# Designing a minibinder against ApaG

The site on the bacterial protein ApaG poses a mixed chemical problem: its strands and loops place nonpolar side chains, charged groups and backbone hydrogen-bonding partners close together. A 69-residue minibinder has to accommodate them all on one surface. Every structure and binding outcome here is a computational judgment of a modelled interface, not a measurement.

Target: MPSSRAVTRGVVVEVESAFSEAHSEPAQGNWFFLYTIRITNEGDEPVQLISRHWIITDGSGGEEEVRGPGVVGKQPVLSPGESFEYTSGCPLTTTVGSMRGTYQMITSEGESFEAQVAPFTLSLPYALN

Starting binder: RRLSRAERRRHREAVERAMRRLFRDALAAGFEVLDMTMNPARGPRDPDDPDDDGPYGTRYLVEIDLRPR

Here is the predicted structure of the unmutated complex.
Amino acid sequence: MPSSRAVTRGVVVEVESAFSEAHSEPAQGNWFFLYTIRITNEGDEPVQLISRHWIITDGSGGEEEVRGPGVVGKQPVLSPGESFEYTSGCPLTTTVGSMRGTYQMITSEGESFEAQVAPFTLSLPYALN
Amino acid sequence: RRLSRAERRRHREAVERAMRRLFRDALAAGFEVLDMTMNPARGPRDPDDPDDDGPYGTRYLVEIDLRPR
């Protein structure tokens, strides 16, 4: 199962992704991938997630981006030790691709920083050969 | 620019079908679905145009907020 992990100023971003055959339509070239993100504040001050920025690359080298406020309609505040988890889906028209990105975080003192999402692969189990 | 308008509509519809199935599967697996959205992606921005958000791409990210019941 493809995964990634990055730590930025105590904010830990962990991702696990998987191909979802049940949500794909291979005969039509539609390949659906699920990924679950867990964001943990291992720092010593509260932080708030403000926005997300995703970079999506498919198997043909095409790159697309998503920017927007929050995640799943929320801008969670994470006290030290707290986690937030959500699942997202990425449809591709190729059997392999990747994602990477950032979350804009703000501290209780008003400082902004970008927590990194380390690149992770979206692929069929056999495409990893 | 890689896909026609009709091809982009077909891809959007494919994503909508996947979302409906995902919603049902999450419920069957014992989750509460708190929110579920489609979020359109965009291609690269023109660096010389400050108002350019980039052309619409072919993809949508699906975000789903789940809670175990």
């Amino acid at each position: 199962m493809p995964s990634s992990r990055a730590v930025t100023r105590g904010v830990v971003v962990e991702v696990e992704s998987a191909f979802s055959e049940a949500h794909s339509e291979p005969a039509q070239g539609n390949w659906f991938f699920l990924y679950t993100i867990r964001i943990t504040n291992e720092g010593d001050e509260p932080v708030q997630l403000i926005s997300r920025h995703w970079i999506i690359t498919d198997g043909s080298g095409g790159e697309e981006e998503v920017r927007g406020p929050g995640v799943v309609g929320k801008q969670p505040v994470l006290s030290p030790g707290e986690s937030f988890e959500y699942t997202s889906g990425c449809p591709l028209t190729t059997t392999v691709g990747s994602m990477r990105g950032t979350y804009q975080m703000i501290t209780s003192e008003g400082e902004s920083f970008e927590a990194q999402v380390a690149p992770f692969t979206l692929s069929l189990p056999y495409a990893l050969n | 620019r890689r896909l026609s308008r009709a091809e982009r509509r077909r891809h959007r519809e494919a994503v909508e079908r996947a979302m409906r199935r995902l919603f049902r599967d999450a419920l069957a697996a014992g989750f509460e679905v708190l929110d579920m959205t489609m979020n359109p992606a965009r291609g690269p921005r023109d660096p010389d145009d400050p108002d350019d958000d980039g052309p619409y791409g072919t993809r949508y990210l699906v975000e789903i907020d789940l809670r175990p019941r």

## The target's strands and a flanking loop

Problem. Which better describes the R42K candidate: a stronger predicted binder than the starting design, or a weaker one?

Solution. A weaker one. Binder loop residue Arg42 makes a backbone hydrogen bond with target Glu65. Lysine could make the same bond, yet no reliable complex emerges, so this contact does not explain the loss.

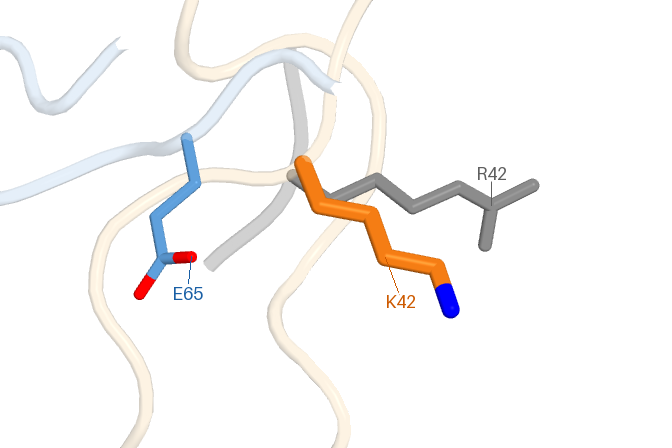
R42K overlaid on the earlier pose near target Glu65, with the old side chain gray, the new orange and target residues blue. In every panel, a dashed line is a polar contact in that particular model; a bond that most other predictions lack is treated as absent in the text.

Problem. Explain whether the L61F candidate gains or loses predicted affinity.

Solution. It loses predicted affinity. Leu61, on the binder's second strand, nestles among target Trp54, Ile56, Val66, Cys90 and Met99. With phenylalanine, docking becomes uncertain, suggesting that a rigid ring fits this nonpolar pocket poorly.

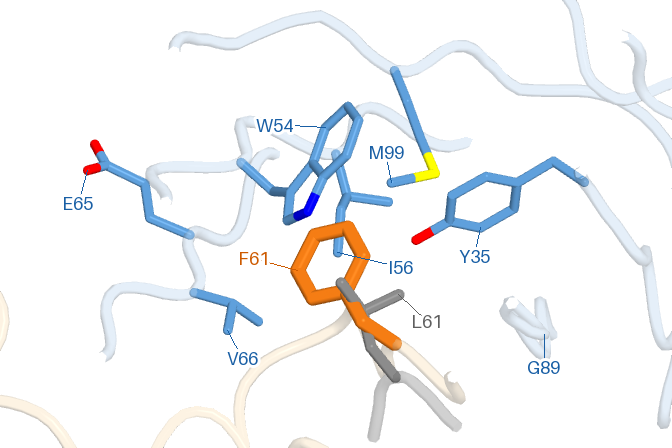
L61F overlaid on the earlier pose, with target residues including Trp54, Ile56, Val66 and Met99.

Problem. If built, would the A14D candidate be expected to outbind the starting design?

Solution. Probably not; it is predicted to fall short. Binder helix residue Ala14 rests against target Asn30. Aspartate leaves the binder without a dependable placement, perhaps because this close contact cannot accommodate a charge.

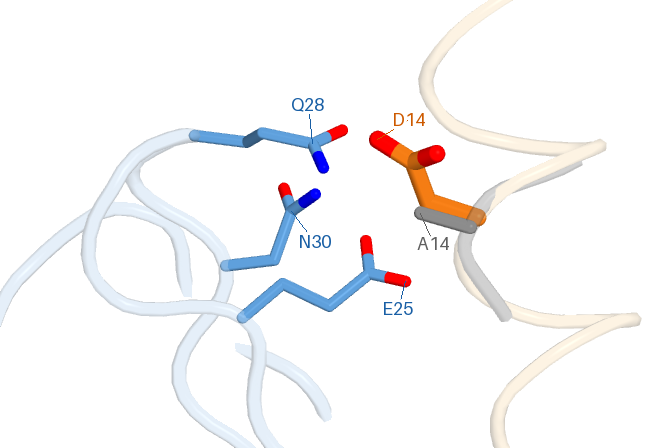
A14D overlaid on the earlier pose near target Glu25, Gln28 and Asn30.

Problem. Would R59S tighten or loosen the modelled grip?

Solution. Tighten it greatly, and the mutation is kept. Binder loop residue Arg59 lies against target Ile56 and Leu92 and forms salt bridges with target Asp58 and Glu64. Serine gives these up, retains the backbone hydrogen bond to Glu64 and adds a bond to the backbone of target Pro91. Accommodating the long arginine may cost more than its salt bridges repay.

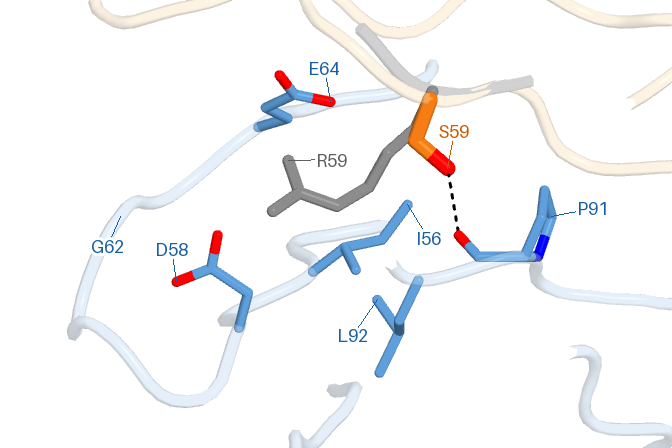
R59S with target residues including Ile56, Asp58, Glu64 and Pro91.

## The helix and the strand borders

Problem. Does predicted binding survive L22Q intact?

Solution. No, it weakens sharply against the best design so far. Binder helix residue Leu22 leans on target His23, whereas glutamine yields no trustworthy complex. A polar amide probably substitutes poorly for leucine's nonpolar surface.

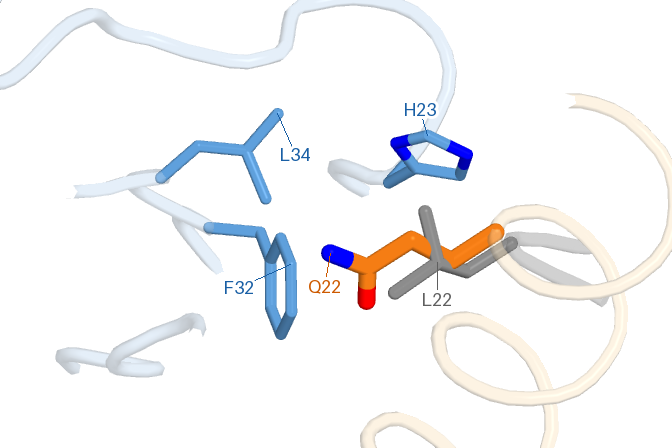
L22Q near target His23, Phe32 and Leu34.

Problem. Would R17N be worth keeping for binding purposes?

Solution. No, predicted binding declines. Binder helix residue Arg17 forms a salt bridge with target Glu25, which the shorter, neutral asparagine hardly reaches. Binder Ser59 also loses its bond to target Pro91. These losses appear to outweigh new contacts from binder His11 and Ala14.

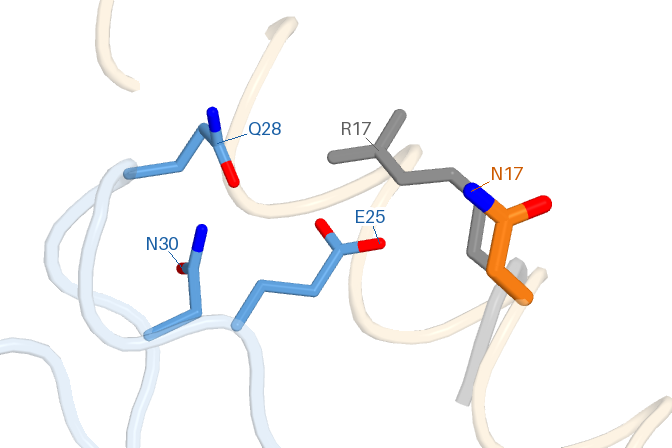
R17N near target Glu25, Gln28 and Asn30.

Problem. Is the S59A candidate a stronger or weaker predicted binder than the best design so far?

Solution. A stronger one, so alanine is carried forward. It loses serine's bond to target Pro91, keeps the backbone bond to target Glu64 and touches target Ile56. Binder His11 also settles against target Pro91, Leu92 and Thr93. Together, arginine, serine and alanine suggest that position 59 prefers a small side chain, which need not be polar.

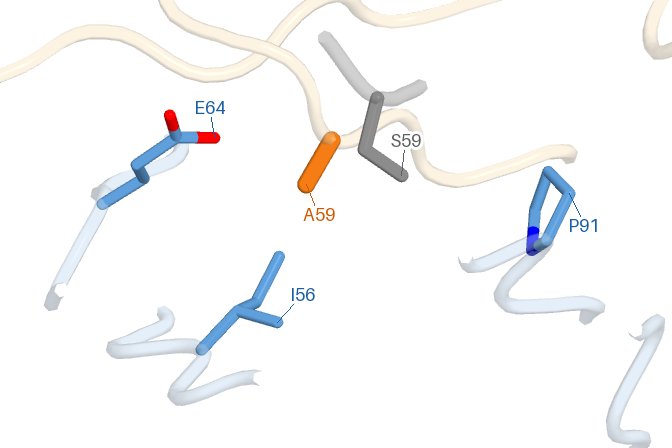
S59A near target Ile56, Glu64 and Pro91.

Problem. Explain whether P40I raises or lowers computed affinity.

Solution. It lowers it substantially. Pro40, on the binder's first strand, only grazes target Glu65 and Val66, and isoleucine makes no lasting contact. Nearby binder Arg42 loses its backbone bond to Glu65, so proline's rigidity may hold this segment in position.

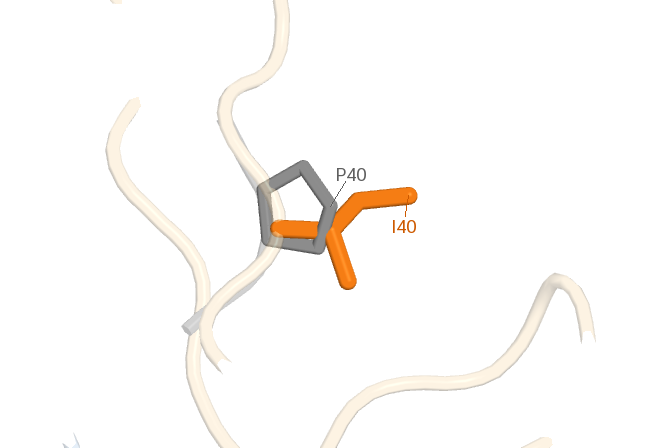
P40I, with no target residue close enough to draw.

Problem. If built, would the H11F candidate outbind the best design so far?

Solution. Probably not; the prediction is weaker binding. At this binder helix position, both rings touch target Pro91, Leu92 and Thr93, leaving no obvious local explanation. Shifts elsewhere may contribute: binder Thr58 loses its backbone bond to target Glu64, and binder Ala59 trades packing against target Ile56 for Glu64.

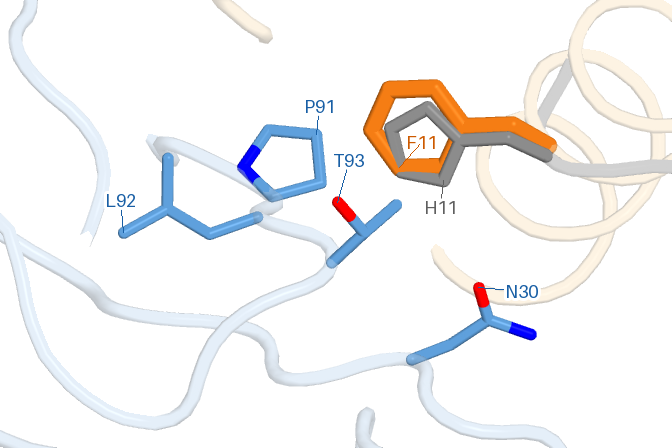
H11F near target Asn30, Pro91, Leu92 and Thr93.

Problem. Would A41L tighten or loosen the predicted grip?

Solution. Loosen it considerably. Binder loop residue Ala41 sits against target Glu64. With leucine, no convincing bound arrangement appears, plausibly because there is room for little beyond a methyl group.

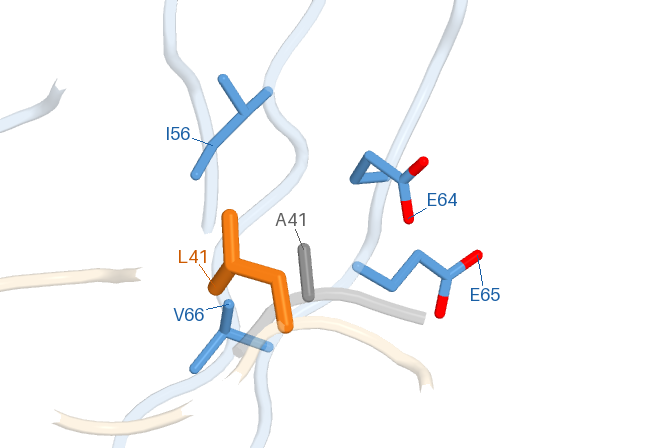
A41L near target Ile56, Glu64, Glu65 and Val66.

## The helix face

Problem. Does modelled binding come through V15L intact?

Solution. No, it weakens greatly. Binder helix residue Val15 meets the ring of target Pro91. Leucine is also nonpolar but leaves the docking unresolved, which points to its length or shape as the difficulty.

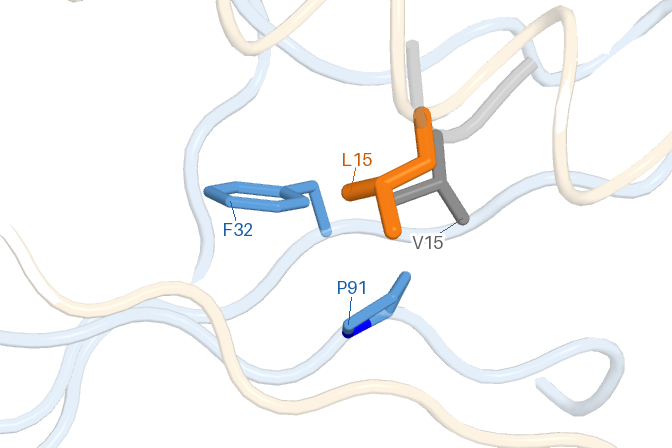
V15L near target Phe32 and Pro91.

Problem. If D25L were adopted, would it be worth keeping?

Solution. No, predicted binding falls steeply. Binder helix residue Asp25 hydrogen-bonds to target His23. Leucine's side chain cannot do so, which may be why the complex is no longer reliably modelled.

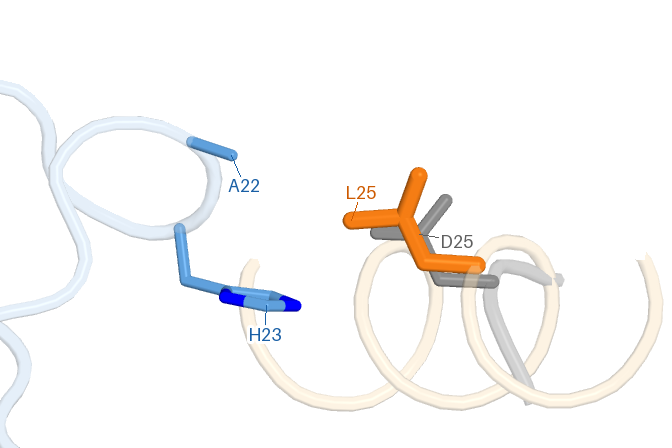
D25L near target Ala22 and His23.

## The long loop and second strand

Problem. Which describes the T58D candidate: stronger or weaker predicted binding than the best design so far?

Solution. Stronger, and the mutation is kept. Binder loop residue Thr58 hydrogen-bonds to target Glu64 through both backbone and side chain. Aspartate retains only the backbone bond and brings two negative charges together, while binder Tyr60 loses its packing against target Pro91. These contacts do not explain the gain.

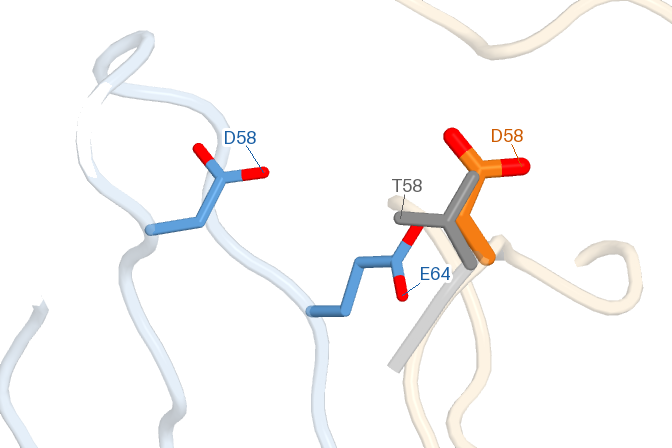
The binder's T58D near target Asp58 and Glu64.

Problem. Explain whether the R45K candidate gains or loses predicted affinity.

Solution. Neither; predicted affinity is about the same, and arginine stays. Binder loop residue Arg45 touches target Arg67 despite their shared positive charge. Lysine keeps the charge nearby but loses the packing, which evidently contributes little.

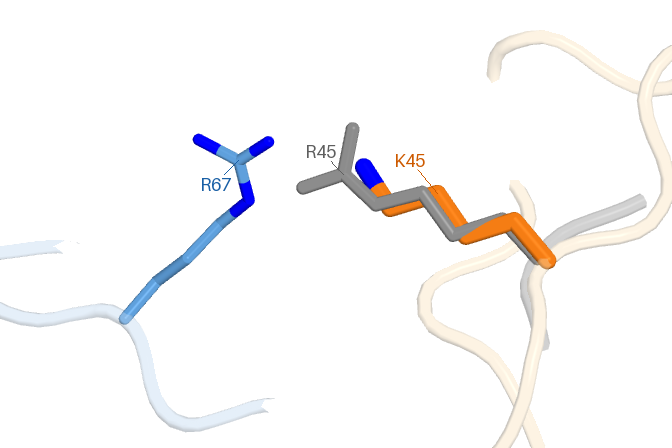
R45K near target Arg67.

Problem. Assuming the Y60R candidate were built, would it beat the best design so far?

Solution. Probably not; its predicted binding falls far short. Tyr60, on the binder's second strand, only brushes target Gly89, Cys90 and Pro91, yet arginine leaves no credible complex. Such light contacts cannot account for this, though the ring might support the binder's own fold.

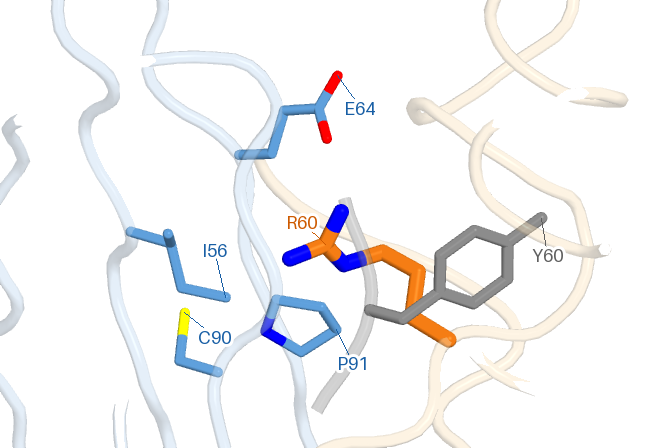
Y60R overlaid on the earlier pose near target Ile56, Glu64, Cys90 and Pro91.

Problem. Would G57R tighten or loosen the computed grip?

Solution. Loosen it markedly. Binder loop residue Gly57 scarcely meets target Glu64. Arginine offers a complementary charge, but the binder's placement becomes uncertain. The loop may need a backbone conformation that glycine adopts more easily.

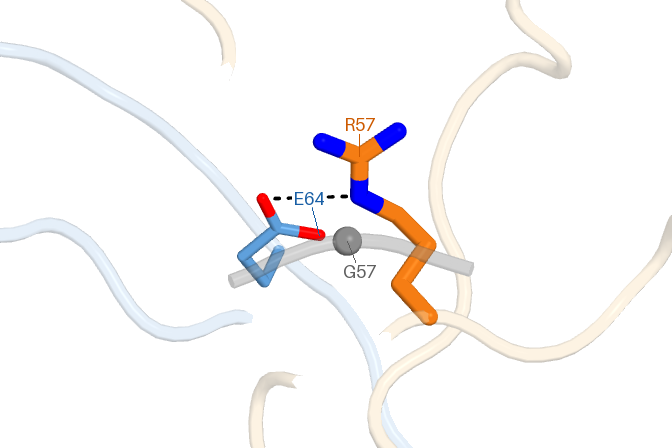
G57R near target Glu64.

Problem. Does predicted binding survive I64T intact?

Solution. No, it weakens severely. Ile64, on the binder's second strand, lightly touches target Val72, Thr87 and Ser88. Threonine adds a hydrogen bond to Thr87's backbone, but binder Asn39 loses its bond to target Arg52, and binder Arg45 its packing against target Arg67. Losing nonpolar bulk may unsettle the binder's strands.

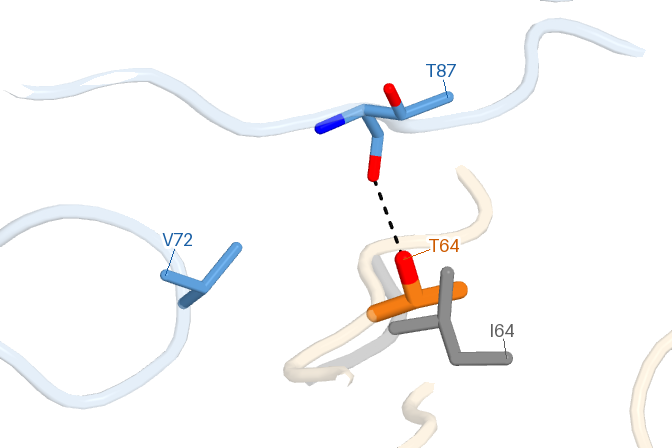
I64T near target Val72 and Thr87.

## The whole interface

The best design overall carries T58D and R59A, the latter reached through serine, and is predicted to bind far better than the start.

Final binder: RRLSRAERRRHREAVERAMRRLFRDALAAGFEVLDMTMNPARGPRDPDDPDDDGPYGDAYLVEIDLRPR

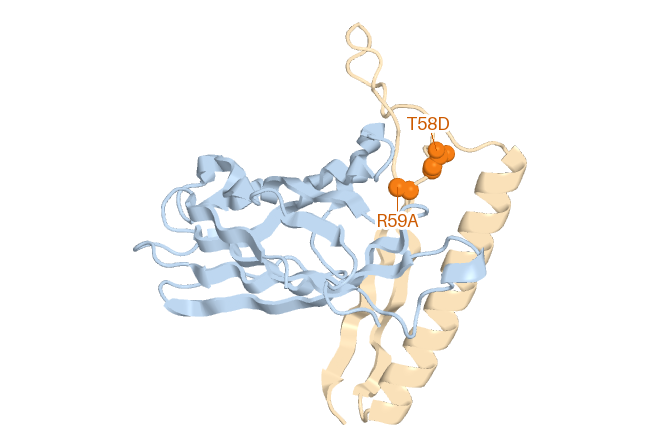
The final complex, with the target pale blue, the binder pale orange and the changed side chains, Asp58 and Ala59, as orange spheres.

The predictions favor a binder strand that places Leu61 in the target's nonpolar pocket and pairs Val62's backbone with target Gly89. Binder Glu63 and Asp65 add salt bridges to target Arg52 and Lys74, although no candidate tests them.

Along the binder's helix, they favor His11, compact Ala14 and Val15, positive Arg17 opposite target Glu25, and both nonpolar Leu22 and hydrogen-bonding Asp25 against target His23. In the binder's loop, they favor Arg42, aspartate at 58 and small residues at 41 and 59.

The changes to avoid, by these predictions, are extra bulk at close contacts, polar replacements for nonpolar residues, and casual substitution of binder Pro40, Gly57, Tyr60 or Ile64, which appear to matter despite little contact with ApaG.